Researcher: The target is bacterial dihydrofolate reductase: MSLSIIVARAENGVIGKDNRLIWHLSDDLKRFKSLTMGHAIIMGRKTFESLPKVLPGRVHYVLTGSRDYEAPEGVRLFHSVEELLSALPEDENFVIGGEHMYREMLPYADTLYITEIRKSYEGDAFFPEFDGKDWELVEKEAASGDIPHDFCTYKRIKK

The starting minibinder is: GKKSKREKAKEIKEKIEKGEELGEEEDEDFRAVQHFVRHHRDFEELMEKIKELLEKIANADEEEIEKLLKELMELLDDNAPMLVRAKQ

Backbone model:
Amino acid sequence: MSLSIIVARAENGVIGKDNRLIWHLSDDLKRFKSLTMGHAIIMGRKTFESLPKVLPGRVHYVLTGSRDYEAPEGVRLFHSVEELLSALPEDENFVIGGEHMYREMLPYADTLYITEIRKSYEGDAFFPEFDGKDWELVEKEAASGDIPHDFCTYKRIKK
Amino acid sequence: GKKSKREKAKEIKEKIEKGEELGEEEDEDFRAVQHFVRHHRDFEELMEKIKELLEKIANADEEEIEKLLKELMELLDDNAPMLVRAKQ
Repeated sequence: MSLSIIVARAENGVIGKDNRLIWHLSDDLKRFKSLTMGHAIIMGRKTFESLPKVLPGRVHYVLTGSRDYEAPEGVRLFHSVEELLSALPEDENFVIGGEHMYREMLPYADTLYITEIRKSYEGDAFFPEFDGKDWELVEKEAASGDIPHDFCTYKRIKK
Repeated sequence: GKKSKREKAKEIKEKIEKGEELGEEEDEDFRAVQHFVRHHRDFEELMEKIKELLEKIANADEEEIEKLLKELMELLDDNAPMLVRAKQ
């Protein structure tokens, strides 16, 4: 089992404002689909509720404190990080948000797929800081469009 | 009677254009469209693509409607990761 985080963040760490994304990057969305298709995706309740429908080809693992929460058939609900991690398949699994989920799951992550947007934005949700000494940049692909960005892959450095 | 898919598509398109609140919808595909619009309304280029498909559906025959609805659902799937990043 391996755990990956996938996120797009501004230069100042912002990932959202008012529970909304601040940018639209079609190549990032295609990359998200390509990387996550056929894999488990892990999210908080608010992120799950933002989806227009269950995403095809990806099993949804949702962490919520509410024991009365109801979800569509095929969606898996969990009430602790330990419980969720124990249920993950022997494969690559992707944390897709929000801020609390990124913060809770970062200590367990092996890989970070970070789209580094080359602009700062005002926002109220942030990707947690991580120690660059613990992570190796193993891939960086510059991308263009309305907003310049880089697709970066970081791997945790084993000791 | 029940509203046809052409009527539903026309109604949703008009509400997007007028900035009106979207109603309730029981059809799974149109419910997903309404939900998506509520969360992504500020992205004008994406809203224009949705309106174009809804207009095509409103004017299509029955065979073409199913093809156009599939295309619309694919647009939502491709853009669904424009997820609200809540603090939770």

Structures and binding outcomes here are all computed, not measured.

Would the variant with F43→D, D77→E and R85→H be a stronger or a weaker candidate?

Modeller: Weaker, the predictions suggest, so it is dropped. Originally, binder F43, in a loop, rests against target L21, I22, W23 and H24, while binder D77 meets target P56 and binder R85 meets target I15. The variant has no reliable placement. A charge facing that largely nonpolar patch may hurt, but the mutations can't be separated.

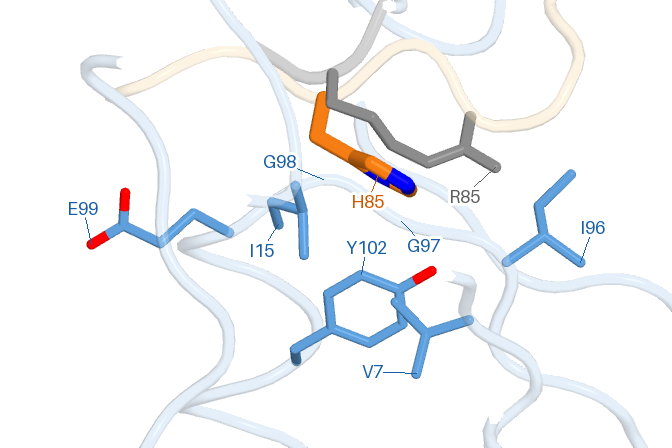
R85→H near target I15, I96 and E99, with the old side chain gray, the new one orange and target residues blue. Each close-up shows one of several predicted models, with close polar atoms joined by dashes; the description keeps to bonds found in a majority of the models.

Researcher: Can I order F43→W, A80→L and L83→I without worrying about losing binding?

Modeller: Yes, predicted binding holds about steady, though we keep the starting design. W43 shifts to target H24 and L29. In helix 4, L80 leans on target P52, which alanine only grazed, and residue 83 trades target T47 and I96 for F32. Binder D29 gains a salt bridge to target K53, while binder N79 loses its hydrogen bond to target H24. Gains and losses may cancel.

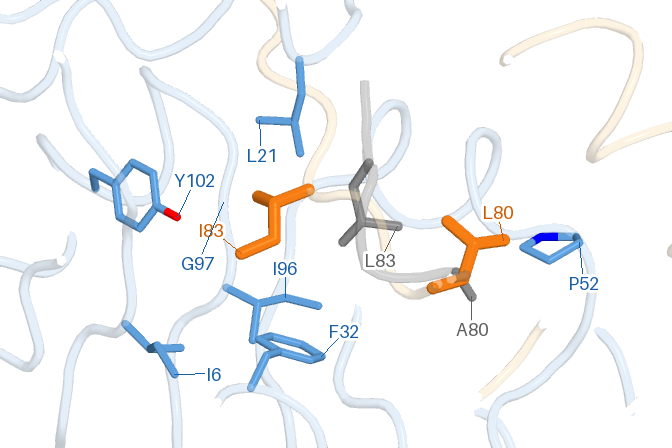
L83→I and A80→L near target F32, P52 and I96.

Researcher: What is the expected binding outcome of M82→F?

Modeller: Probably unchanged binding, so it isn't kept. This helix 4 residue moves from target L21 and L29 to F32, and the salt bridge between binder D29 and target K53 appears again. One nonpolar contact seems to substitute for another.

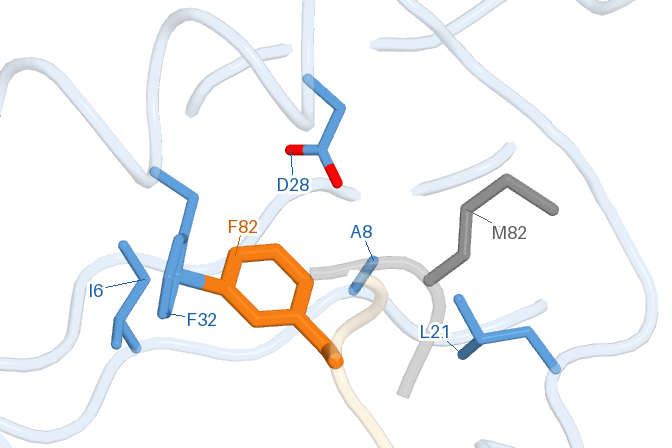
M82→F near target L21 and F32, with the old binder laid onto the new pose.

Researcher: Does the variant with F36→E, F43→V and R85→D show enhanced affinity over the best design so far?

Modeller: No, predicted affinity is greatly diminished, and we discard it. Binder F36 in helix 2 had covered target P52, F43 the L21–H24 stretch, and R85 target I15. No dependable pose remains. Removing aromatic rings and adding acids beside nonpolar residues could both contribute.

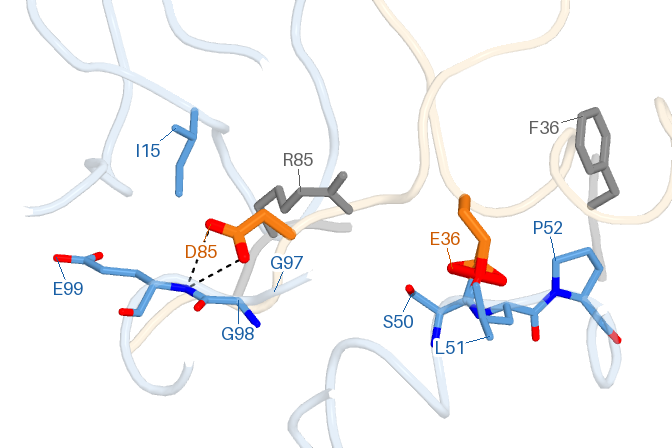
R85→D and F36→E near target I15 and P52.

Researcher: Would R38→F, R41→I and F43→W make a stronger or a weaker candidate?

Modeller: Much weaker, by prediction, so these go too. Binder R38 in helix 2 only brushed target R20, and R41 in the next loop had no lasting contact, yet the variant can't be placed with confidence. W43 was tolerated in another combination, which casts some suspicion on replacing the arginines with nonpolar residues.

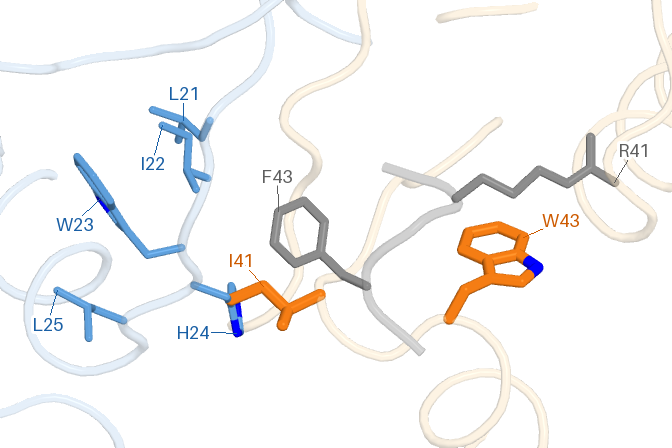
F43→W and R41→I near target L21–L25, with the variant laid onto the earlier design's pose.

Researcher: Can I order D78→F without risking binding?

Modeller: Yes, binding is predicted to improve, and this becomes the best design so far. In helix 4, the aspartate formed a salt bridge with target K33. Phenylalanine instead lies against S26, L29 and K30 on a target helix. Covering leucine and the hydrocarbon part of lysine plausibly outweighs a salt bridge that competes with water.

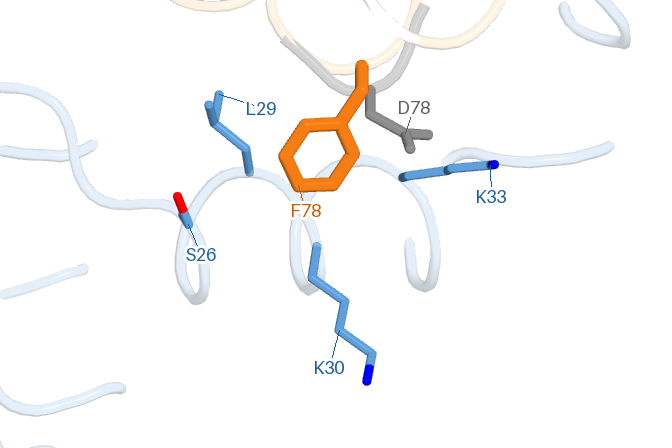
D78→F near target S26, L29, K30 and K33.

Researcher: What binding outcome is expected from adding H40→M?

Modeller: Probably sharply diminished binding, so we keep the D78→F design. Binder H40 in helix 2 had no persistent contact with the target, yet with methionine the pose becomes uncertain. The contacts don't explain this.

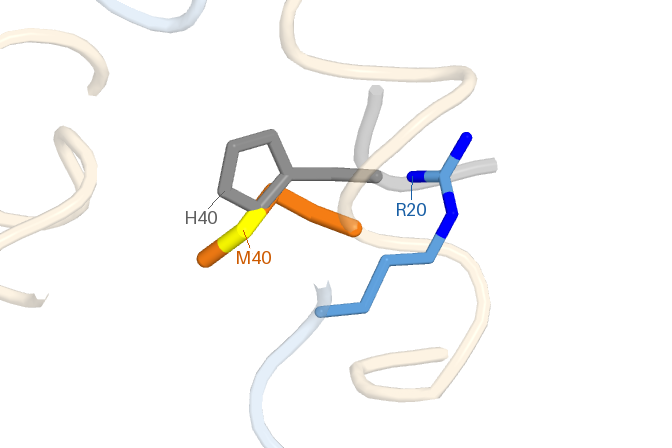
H40→M near target R20, with the variant laid onto the earlier design's pose.

Researcher: Does Q88→H enhance affinity over the best design so far?

Modeller: No, computed affinity is diminished, and glutamine stays. At the binder's C-terminus, it skimmed target R45, K46 and G98–M101, whereas histidine skims only K46 and H100. Flexible glutamine may suit this polar surface better, but such faint contacts are thin evidence.

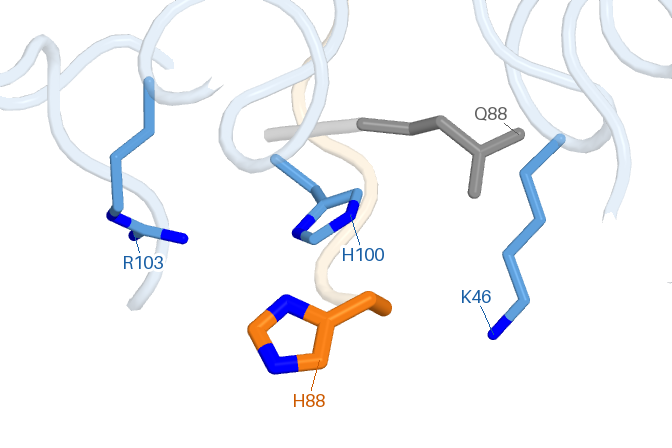
Q88→H near target K46 and H100, with the old binder laid onto the new pose.

Researcher: Would F78→W be a stronger or a weaker candidate?

Modeller: Far weaker, the modelling suggests, so F78 remains. Phenylalanine sat against target S26, L29 and K30, while tryptophan yields no trustworthy pose. Its larger double ring may not fit against that helix.

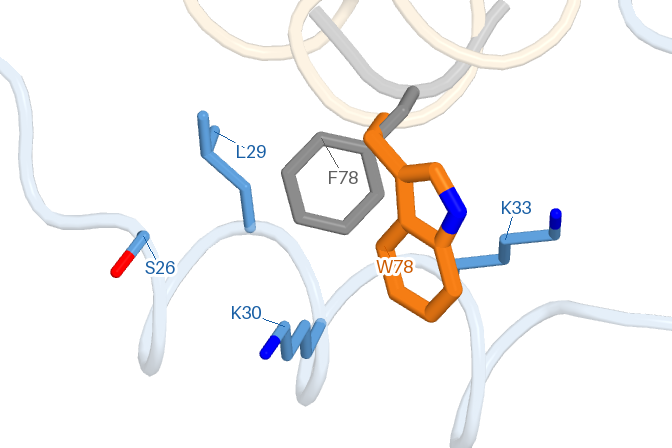
F78→W near target S26, L29 and K30.

Researcher: Can I order H35→N without worrying about binding?

Modeller: No, predicted binding drops, so we leave it out. From helix 2, histidine hydrogen-bonded to the target backbone at E49, S50 and L51 and lay against P52. Asparagine holds no stable contact. It can also donate hydrogen bonds, but may lack the reach and flat ring this loop suits.

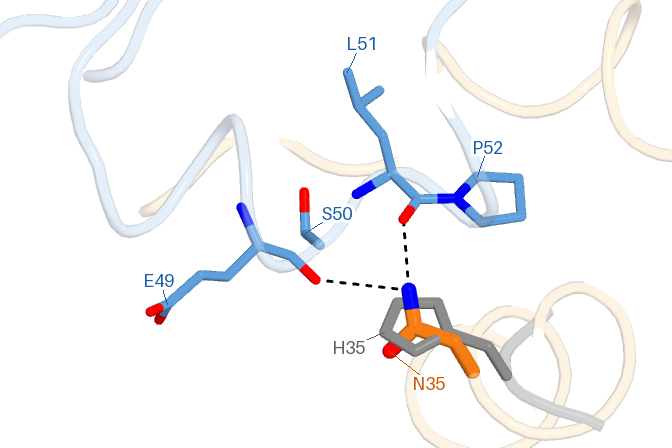
H35→N near target E49, S50, L51 and P52.

Researcher: What is the expected outcome of H40→M, R85→Y and K87→V together?

Modeller: Probably improved binding, making this the best design so far. The pose shifts, and M40 now reaches target L21. In the binder's tail, Y85 keeps arginine's contact with target A8 and adds a hydrogen bond to D28. Residue 87 gives up target D124, including a hydrogen bond to its backbone, for K46 and S50. Binder A86 also gains a backbone hydrogen bond with target N19.

Tyrosine offers both a nonpolar ring and a hydroxyl, which may suit this pocket, but no mutation can take sole credit. H40→M fared badly alone, so the outcome depends on its companions.

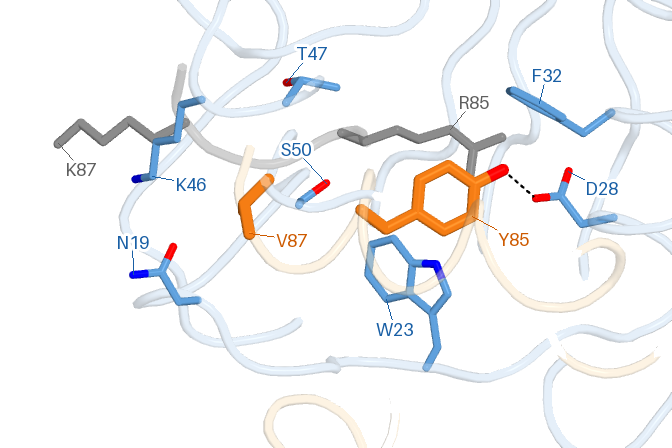
R85→Y and K87→V near target D28, K46 and S50.

Researcher: Does adding A80→I enhance affinity?

Modeller: No, modelled affinity is greatly diminished, so alanine stays. It lightly touched target L51, P52 and L55. Isoleucine presses on P52 and L55, but binder F36 loses target P52, binder L83 loses target S50, and the bond from binder A86 to target N19 disappears. The branched side chain may displace its neighbours. Leucine was tolerated in an earlier combination, so size alone may not be the cause.

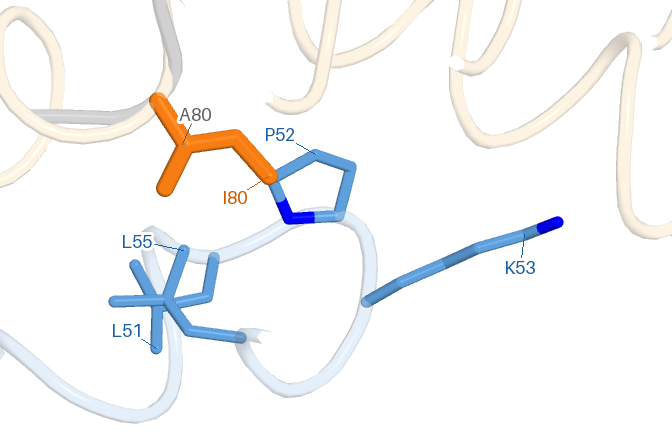
A80→I near target L51, P52 and L55.

Researcher: On the current design, would M82→F be a stronger or a weaker candidate?

Modeller: Much weaker, it is predicted, and M82 stays. Methionine touched target L21, H24 and L29. Phenylalanine swaps L29 for W23 and gains a backbone hydrogen bond with L21. However, binder M40 and F43 lose target L21, and binder Y85 loses its bond to target D28. This mutation was neutral earlier, so the shifted pose may have less tolerance for a rigid ring.

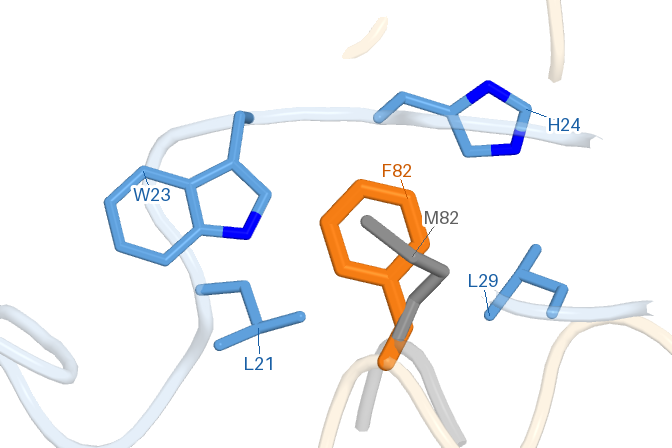
M82→F near target L21, W23, H24 and L29.

Researcher: Can I order V84→T without losing binding?

Modeller: Yes, predicted binding improves greatly, giving a new best design so far. In helix 4, threonine retains valine's contacts with target T47 and I96, adds L51, and hydrogen-bonds to the I96 backbone. The side chains are similar in shape, so the hydroxyl likely satisfies a backbone group without disrupting the fit. Elsewhere, binder H39 and F43 engage target R20 and binder L46 meets target H24, while M40 and F43 leave target L21 and M82 leaves target L29.

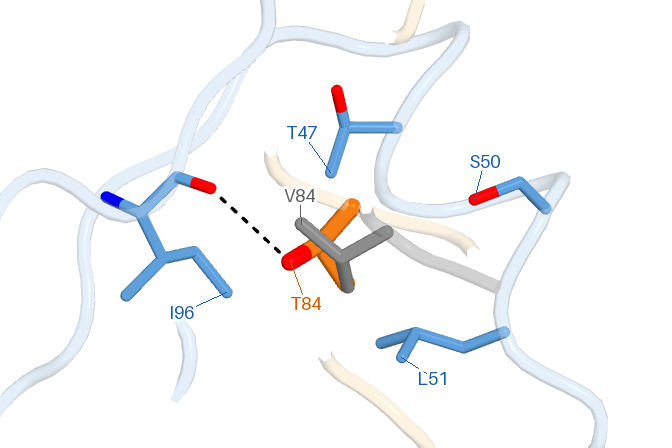
V84→T near target T47, L51 and I96.

Researcher: What is the expected binding outcome of L83→F on top of that?

Modeller: Probably diminished binding, so leucine is retained. Both residues touch target P52 and hydrogen-bond through their backbone to S50, and the ring also leans on S50. Binder T84 and Y85 gain backbone hydrogen bonds, but T84 loses target L51, binder M73 loses target K53, and binder A86 loses target I15. The extra bulk may nudge helix 4 out of place.

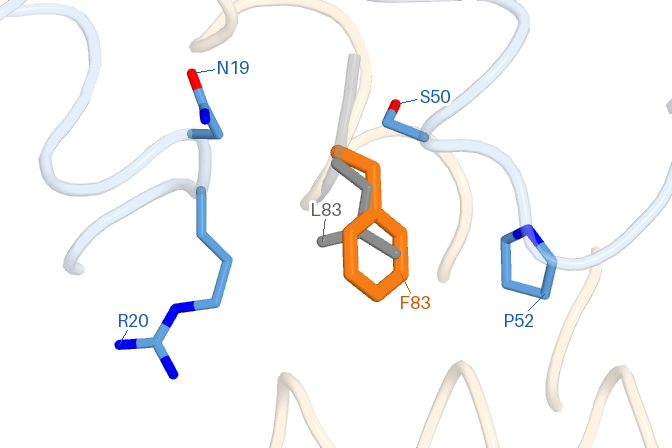
L83→F near target S50 and P52.

Researcher: Does the variant with P81→L, L83→Q and A86→H show enhanced affinity?

Modeller: No, it is predicted to be greatly diminished, and we set it aside. Binder P81 had nestled against target L29 and F32, L83 against P52, and A86 against I15, G16 and R20. No convincing pose survives. Crowding at 81 or 86, or a polar group at 83, could be responsible.

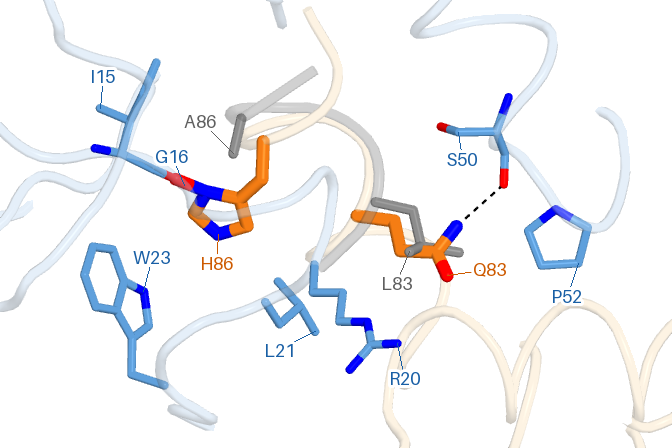
A86→H and L83→Q near target I15, G16, R20 and P52.

Researcher: Would A32→M, H35→I and F78→K make a stronger or a weaker candidate?

Modeller: Far weaker, according to the predictions, so none is kept. Binder A32 had touched target P52 and K53, H35 had bonded to the target's S50 backbone, and F78 had covered target S26, L29 and K30. The variant's placement is unreliable. Isoleucine's side chain can't hydrogen-bond, and lysine puts positive charge near target K30, though neither effect is isolated.

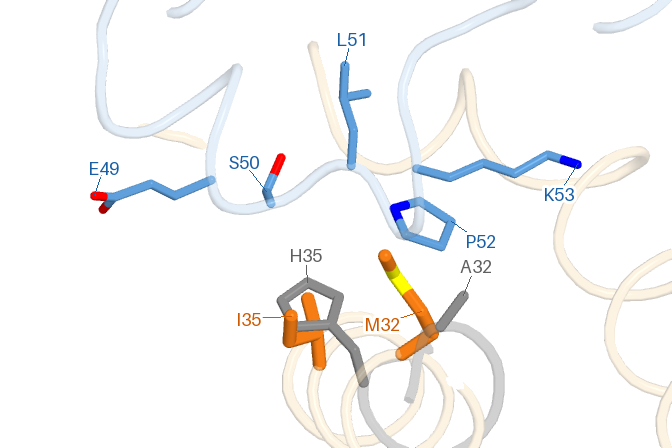
H35→I and A32→M near target S50, P52 and K53.

Researcher: Which design is best overall?

Modeller: The one carrying H40→M, D78→F, V84→T, R85→Y and K87→V. It has a confidently modelled interface and is predicted to bind far better than the start: GKKSKREKAKEIKEKIEKGEELGEEEDEDFRAVQHFVRHMRDFEELMEKIKELLEKIANADEEEIEKLLKELMELLDFNAPMLTYAVQ

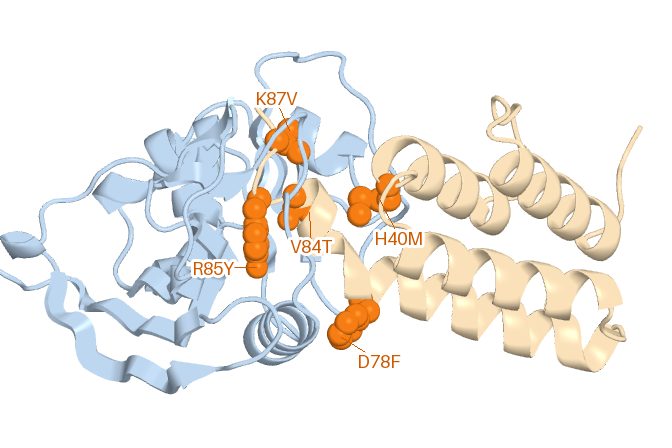
The final complex, with the target pale blue, the binder pale orange and side chains that differ from the start as orange spheres.

Researcher: What does this target want from a binder?

Modeller: The predictions favor a close-fitting helix 4 and tail. The clearest support is for phenylalanine at binder position 78, against target L29 and K30, and threonine at 84, bonding to the target's I96 backbone. Binder Y85 ends up among target I6, V7, A8, L21, F32 and Y102, and V87 beside K46 and T47, though these were only assessed together with M40.

Around them, the predictions favor small A80, flexible M82, aliphatic L83 and polar Q88. Binder H35 supplies a hydrogen bond to the target's S50 backbone, with aromatic F36 on target P52 and F43 on R20, I22 and H24.

In this pose, they argue against tryptophan at 78, isoleucine at 80, phenylalanine at 82 or 83, asparagine at 35 and histidine at 88, and more tentatively against acids at 36 or 43. Extra bulk is disfavored where it costs neighbouring residues their contacts.